An exposed β-strand poses a double chemical problem for a binder: its backbone amides and carbonyls need partners once water is displaced, and the side chains around it mix greasy and polar groups. The target here, a chagasin domain-containing protein of the proteinase inhibitor I42 family from Eubacteriales, presented such a site near its N-terminus. All structures and binding changes below were a computational model's predictions, and none was observed in an experiment.

Target sequence: MINYVFVNDLIEIQLEEPPNNRKWELDLPRGFQTIKGSYNPNGYTLIRKWVIQPLVPGEFTIYCYYRQLCCGNPIVETRAYRIIVQ

Starting minibinder, 71 residues: VSKSELRRYLKLYENMLKSMEESGSDEHHIYIGPYLIFDDNGNPVIPRGEFRPIRKSELRDLIARIRAVLA

A model of the two together, with the target as the first chain:
């Protein structure tokens, strides 16, 4: 699935992060900035969120890595989001 | 939102709908927001503050409404 946005649009990424000693990492490409990130470990939903903003047009893939927090931090899951910025 | 801006949004939304149809997907973990809406006076506006996924049927309806305004 390809996501289409304009330059300067706001994009929110939401990923489930139960309290299981694992954490999502955002690998943001050049040409994007992070506006904010949030996670409430005492919250009901346990969702990791980032709000990001493309600054230049182009074709990008945003990777998120789900890592174990111990044992050399191996990646246990990867999400990839294809984005065309106009 | 001007007619020039509406034409830009129409093209963007048409491309997004095509991508949804080709992938067979109606769901995302990524939320682009907010989508253009029409206010109580029928004016196209970008509402503040809400990120939610748009369903394929909602996107089709939005595209049809924009086309009607531009016709």
């Amino acid at each position: 699935m390809i996501n289409y946005v304009f330059v300067n649009d706001l994009i929110e990424i939401q990923l489930e992060e139960p309290p299981n000693n694992r954490k999502w990492e955002l690998d943001l490409p050049r040409g994007f900035q992070t506006i904010k990130g949030s996670y409430n470990p005492n919250g009901y939903t346990l969702i990791r969120k980032w709000v990001i903003q493309p600054l230049v047009p182009g074709e990008f893939t945003i990777y998120c890595y789900y890592r174990q927090l111990c044992c050399g931090n191996p990646i246990v899951e990867t999400r990839a989001y294809r984005i065309i910025v106009q | 939102v001007s007619k020039s801006e509406l034409r830009r949004y129409l093209k963007l939304y048409e491309n997004m709908l095509k991508s949804m149809e080709e992938s067979g997907s109606d769901e995302h973990h990524i939320y682009i927001g907010p989508y253009l809406i029409f206010d109580d006076n029928g004016n196209p506006v970008i509402p503040r503050g809400e990120f939610r996924p748009i369903r394929k049927s909602e996107l089709r309806d939005l595209i049809a409404r924009i086309r009607a305004v531009l016709a």

The binder's first helix lay along target Met1 to Phe6, while a loop and short strand met target Leu10 to Leu15, Tyr81 and Ile83. Every mutation was made in the binder, and each mutant was compared with the parent sequence, the best design up to that point.

The binder with Ile30→Arg was predicted to fall far below the parent sequence. Ile30 had nestled against target Ile11, Ile13, Tyr81 and Ile83, and the mutant had no reliable bound structure. This hydrophobic patch probably could not accommodate a long, charged side chain.

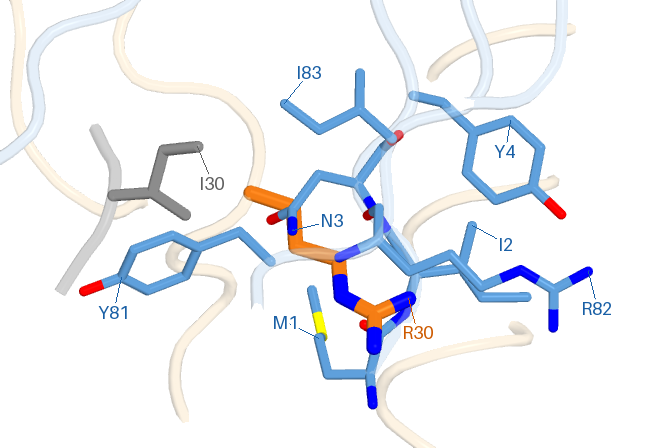
Ile30→Arg overlaid on the parent's pose near target Tyr81 and Ile83, with the old side chain gray, the new one orange and target residues blue. Throughout, dashed lines are the polar contacts of just the one model drawn; the text goes by what most predictions agree on, which may be fewer bonds.

With Ser19→Tyr present, the binder's predicted hold loosened sharply. The helical serine had touched target Ile2 and hydrogen-bonded to its backbone. No convincing complex emerged, perhaps because a large ring could not fit so close to the target's main chain.

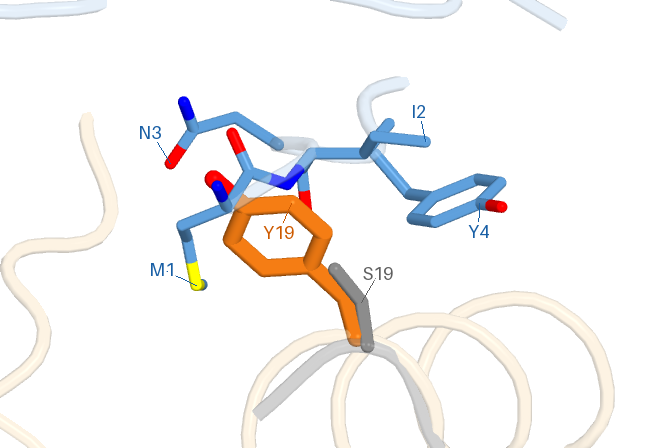
Ser19→Tyr overlaid on the parent's pose, beside target Met1 to Tyr4.

Following Met20→Pro, Ile32→Phe and Gly33→Ala, the complex showed severely impaired computed binding and no settled geometry. Met20 had contacted target Met1, Ile32 had met target Val5, and Gly33 had grazed target Leu10. A helix-breaking proline was one suspect, though the effects could not be separated.

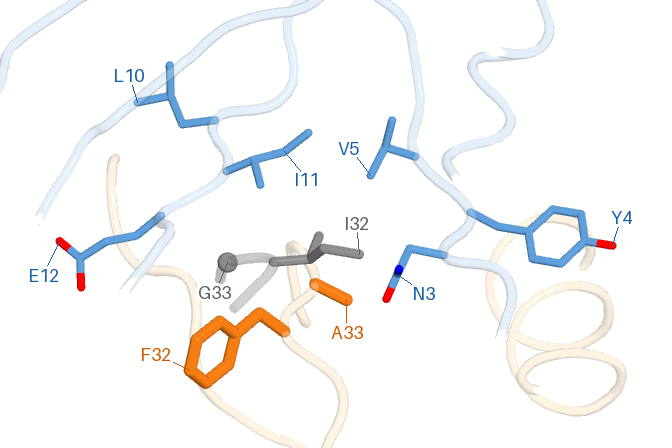
Ile32→Phe and Gly33→Ala overlaid on the parent's pose, near target Val5 and Leu10.

The mutant with Arg8→Glu and Tyr31→Glu badly underperformed the parent in the model, which could not place it with confidence. Arg8 had rested on target Phe6, while Tyr31 had paired with the backbone of target Glu12 and touched target Gln14. A new carboxylate beside Glu12 may have been repelled.

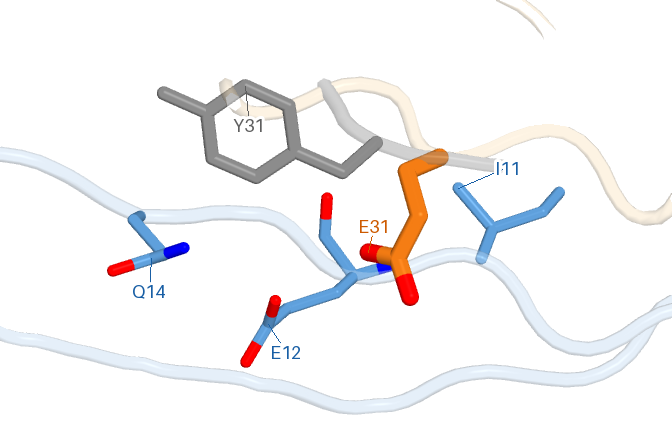
Tyr31→Glu with target Ile11, Glu12 and Gln14.

Once Arg8→Lys, Met16→Pro and Tyr31→Phe were in place, the expected grip weakened greatly and the pose became uncertain. The lysine kept its predecessor's charge and the phenylalanine its ring. Proline seemed more disruptive, removing a backbone NH mid-helix where Met16 had met target Tyr4, but it was not tested alone.

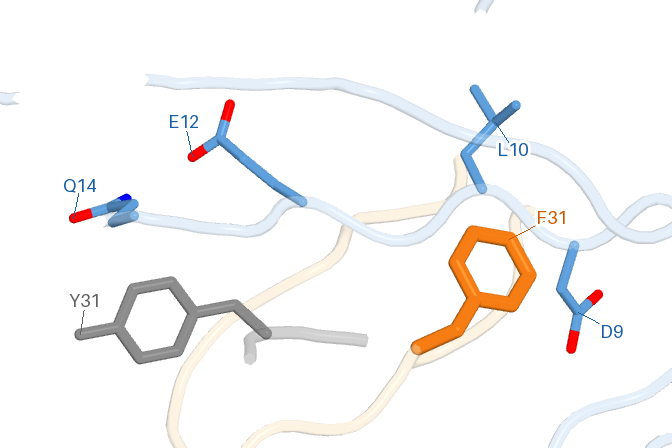
Tyr31→Phe overlaid on the parent's pose, near target Glu12 and Gln14.

After Leu12→Ser, predicted binding dropped steeply. Leu12 had reached from the helix across target Tyr4, Val5 and Phe6. A small hydroxyl presumably could not replace that nonpolar cover, and no dependable docking remained.

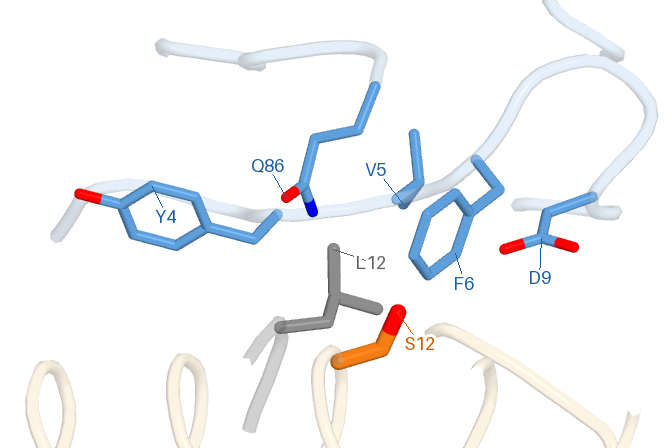
Leu12→Ser facing target Tyr4, Val5 and Phe6.

The binder with Asn15→Arg, His28→Gln and Tyr31→Asn was predicted to roughly match the parent, which was retained. Arg15 still touched target Tyr4, and Gln28 stayed on target Met1 while adding a hydrogen bond to target Asn3. Asn31 kept the backbone pairing and traded contact with target Gln14 for another hydrogen bond to target Glu12. An aromatic ring thus appeared dispensable there.

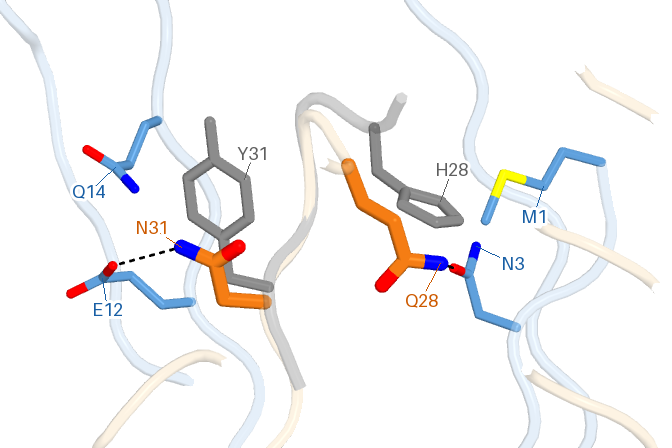
Tyr31→Asn and His28→Gln with target Met1, Asn3, Glu12 and Gln14.

With Leu12→Phe and His29→Asn, the modelled hold slackened drastically, leaving no trustworthy pose. His29 had hydrogen-bonded to target Arg79 and the backbone of target Gln14, and touched target Leu15 and Tyr81. Either disturbing that network or crowding the leucine's site with a rigid ring could have been responsible.

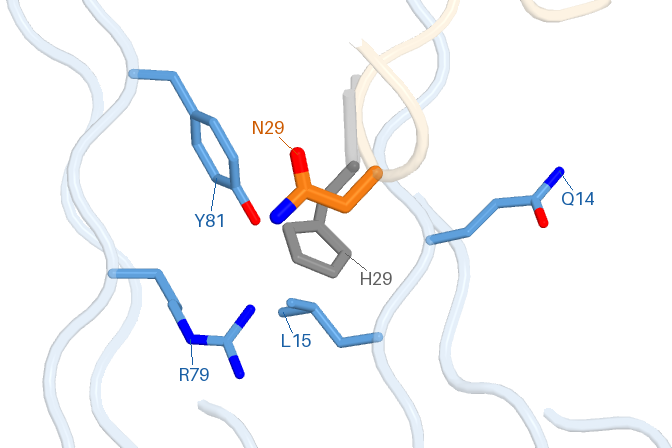
His29→Asn near target Gln14, Leu15, Arg79 and Tyr81.

Following Leu12→Lys, Gly33→Arg and Phe51→His, computed binding was heavily impaired and the arrangement unresolved. All three brought polar groups toward nonpolar surface, including target Leu10, Ile11 and Val51, which the binder's Phe51 had covered. The result echoed the serine at position 12 without isolating a cause.

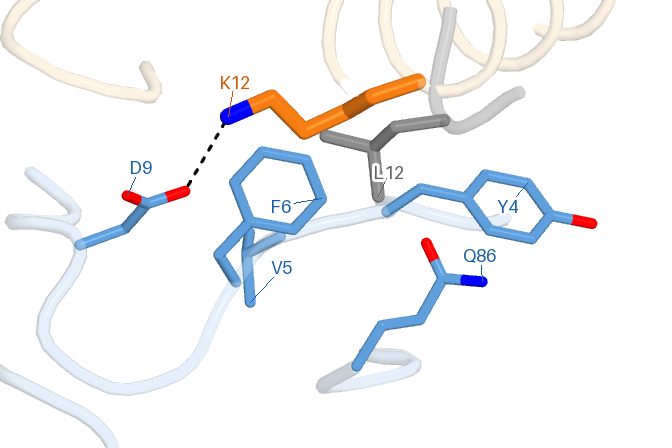
Leu12→Lys beside target Tyr4, Val5 and Phe6.

The mutant carrying Arg8→Met and His28→Val ranked far beneath the parent in predicted binding and could not be reliably positioned. The original residues had touched target Phe6 and Met1, respectively. Nonpolar replacements might have suited both partners, so the contacts did not explain the loss.

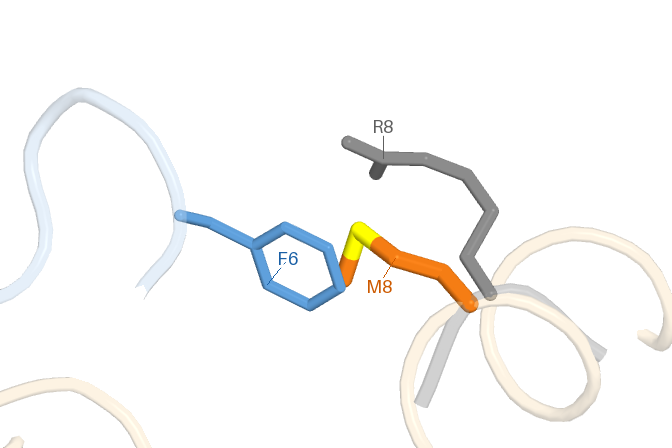
Arg8→Met overlaid on the parent's pose, next to target Phe6.

Given Ser19→Glu and Gly33→Ala, the binder was expected to hold far more weakly, with no clear binding mode. Glutamate put a longer, charged group where serine had bonded to the backbone of target Ile2, although the added methyl near target Leu10 may also have mattered.

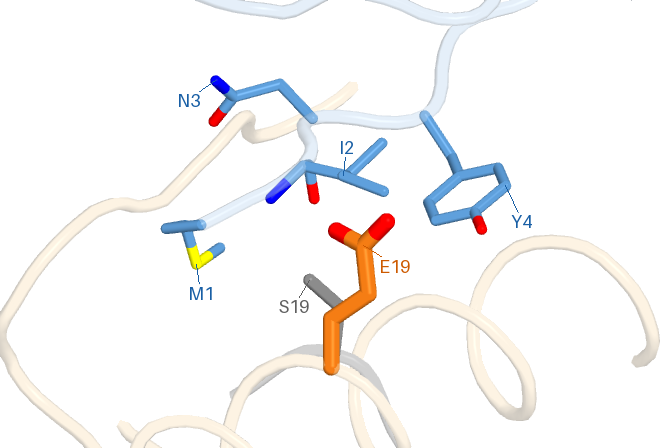
Ser19→Glu overlaid on the parent's pose, beside target Met1 to Tyr4.

Following His28→Thr and Tyr31→Arg, the complex showed greatly improved predicted binding, and this mutant became the parent sequence. Arg31 kept the backbone pairing, formed a salt bridge with target Glu12 and hydrogen-bonded to target Gln14. Thr28 stayed against target Met1, now joined by binder Met16 and Ser25. Meanwhile, His29 lost its bonds to target Gln14 and Arg79, and Ile32 left target Val5. Charge complementarity plausibly helped, but the two mutations shared the credit.

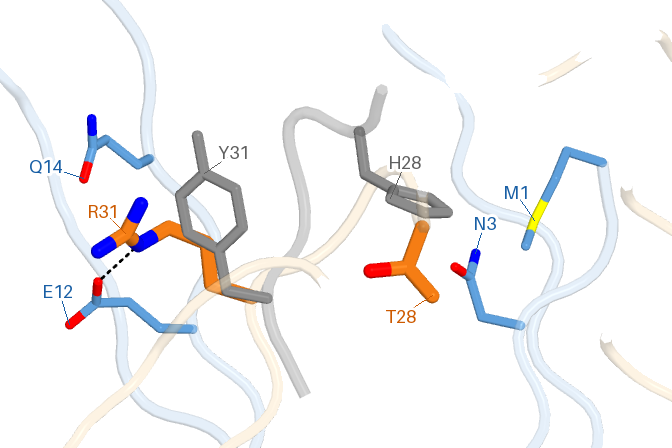
Tyr31→Arg and His28→Thr with target Met1, Asn3, Glu12 and Gln14.

The binder with Tyr9→Phe and Gly33→Ser came out about level with the new parent in the model and was not kept. Phe9 still met target Phe6, suggesting that the hydroxyl mattered little. Ser33 preserved the backbone hydrogen bond to target Leu10 that Gly33 made in this parent.

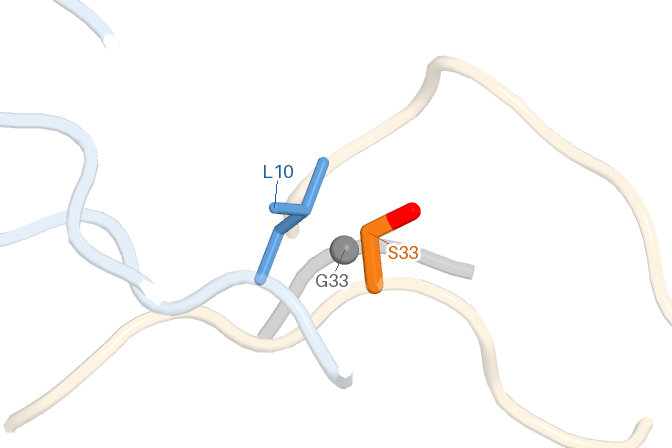
Gly33→Ser beside target Leu10.

With Glu5→Thr, Met20→Leu and Phe51→Pro, the predicted hold tightened, and all three were carried forward. Position 5 made no lasting target contact in either form, and Leu20 took over the contact with target Met1. Pro51 touched target Leu10 and Glu12 but no longer Ile11 or Val51, while Ile32 regained target Val5. Proline may have stiffened its loop, but the contacts offered no clear explanation.

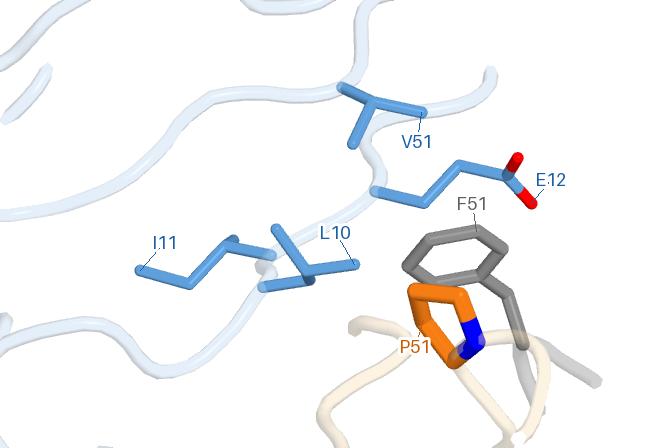
Phe51→Pro with target Leu10, Ile11, Glu12 and Val51.

After Ser19→Thr and Ile30→Gln, computed binding deteriorated sharply and no credible pose was found. Threonine retained a hydroxyl but added a branch near target Ile2. Glutamine replaced a hydrocarbon then lying against target Asn3 and Tyr81. Both positions had been sensitive singly, so either could have accounted for the loss.

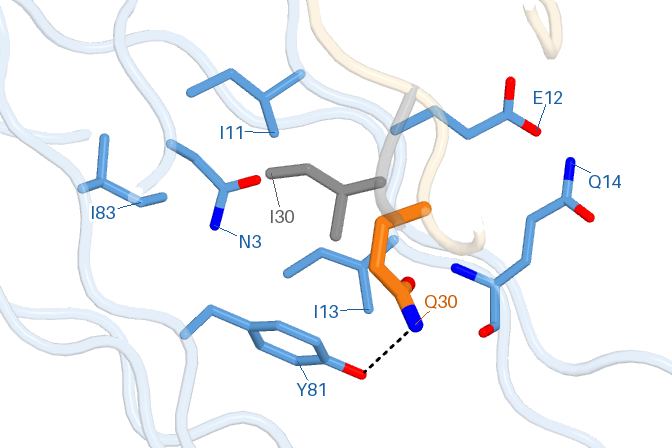
Ile30→Gln near target Asn3, Ile11, Tyr81 and Ile83.

The Gly49→Asp mutant was predicted to bind about as well as the parent, which stayed in place. Neither residue made persistent contact with the target, so the added charge probably faced solvent.

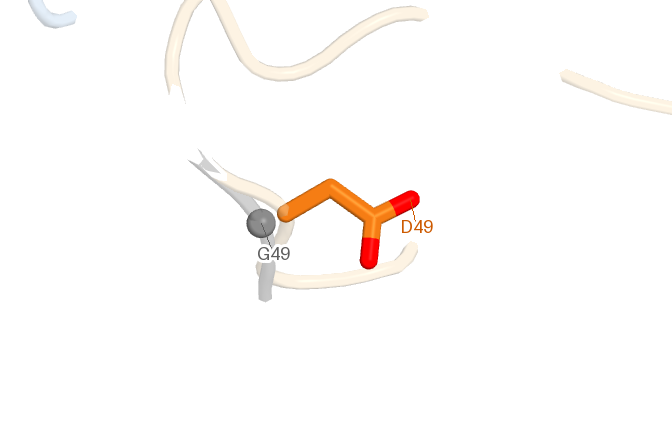
Gly49→Asp, with no target residue close enough to draw.

With His29→Asp present, the binder's modelled grip strengthened, making this the parent sequence. His29 had by then touched only target Met1. Aspartate kept that contact, reached target Tyr81 and hydrogen-bonded to target Asn3, while binder Ser19 regained side-chain contact with target Ile2. A short hydrogen-bond acceptor apparently suited the loop as it now sat; the similar asparagine had been tried only in the earlier setting, alongside Leu12→Phe.

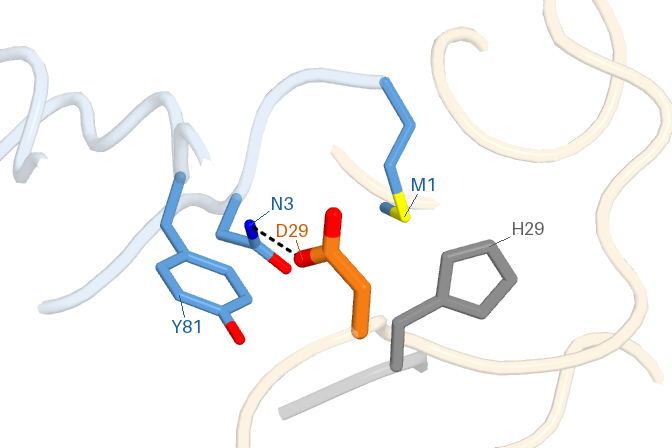
His29→Asp with target Met1, Asn3 and Tyr81.

Following Tyr9→Phe, Ser19→Asp and Ile32→Pro, predicted binding was much impaired. Phe9, tolerated earlier, stayed on target Phe6, and Asp19 still bonded to the backbone of target Ile2. Pro32, however, only brushed target Val5, and both the Arg31 salt bridge and Ser23's contact with target Met1 vanished. Proline may have distorted the strand, though aspartate could also have contributed.

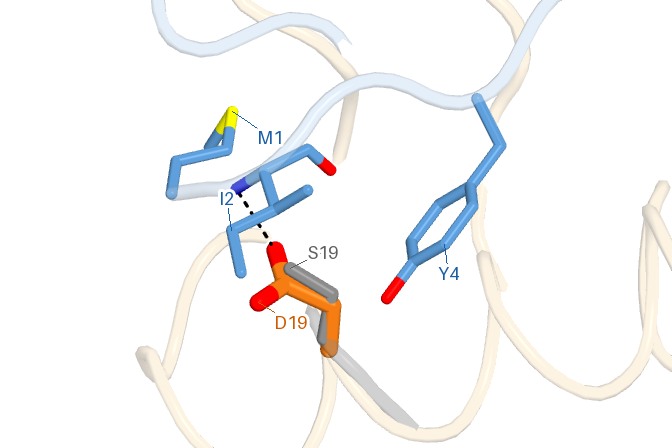
Ser19→Asp with target Met1, Ile2 and Tyr4.

The binder with Ser19→Leu, Ile30→Val and Arg31→Lys was computed to trail the parent by a wide margin. Leu19 touched target Ile2 and Tyr4 but forfeited the hydrogen bond, and the shorter Val30 no longer reached target Ile83. Lys31 preserved the salt bridge, though binder Glu50 now lay near the like-charged target Glu12. Several small losses may have added up.

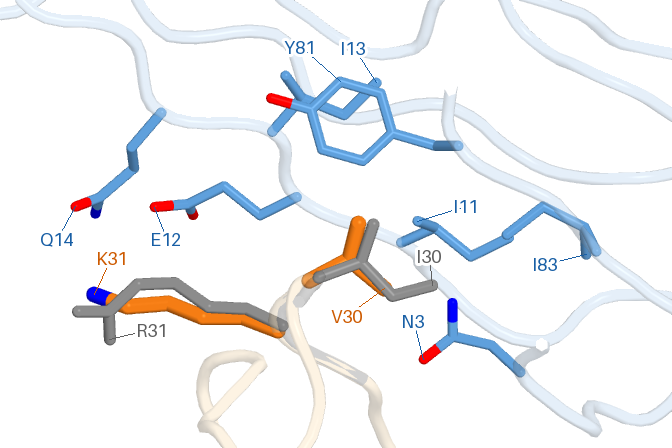
Ile30→Val and Arg31→Lys near target Ile11, Glu12, Gln14, Tyr81 and Ile83.

The best design overall carried Glu5→Thr, Met20→Leu, His28→Thr, His29→Asp, Tyr31→Arg and Phe51→Pro. It had a confidently modelled interface and was predicted to bind far better than the starting design.

Final sequence: VSKSTLRRYLKLYENMLKSLEESGSDETDIRIGPYLIFDDNGNPVIPRGEPRPIRKSELRDLIARIRAVLA

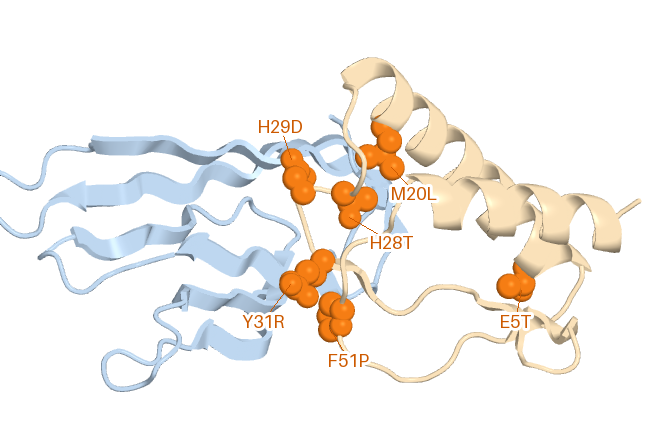
The final complex, with the target pale blue, the binder pale orange and side chains that differ from the start as orange spheres.

For this target, the predictions favored two hydrophobic anchors on the binder: Leu12 across target Tyr4 to Phe6, and Ile30 against target Ile11, Tyr81 and Ile83. They also favored a small Ser19 bonding to the backbone of target Ile2; every mutant with a larger residue there fared far worse, though only tyrosine was tested alone. Along the binder's strand, they favored backbone pairing from positions 31 and 33 to target Glu12 and Leu10, with Arg31, gained together with Thr28, supplying a complementary charge. In the loop, Asp29 provided a short acceptor for target Asn3, beside Leu20 and Thr28 on target Met1. The model argued against polar anchors and bulk at position 19 and, less directly, against an acid facing target Glu12 or proline within the contacting helix or strand.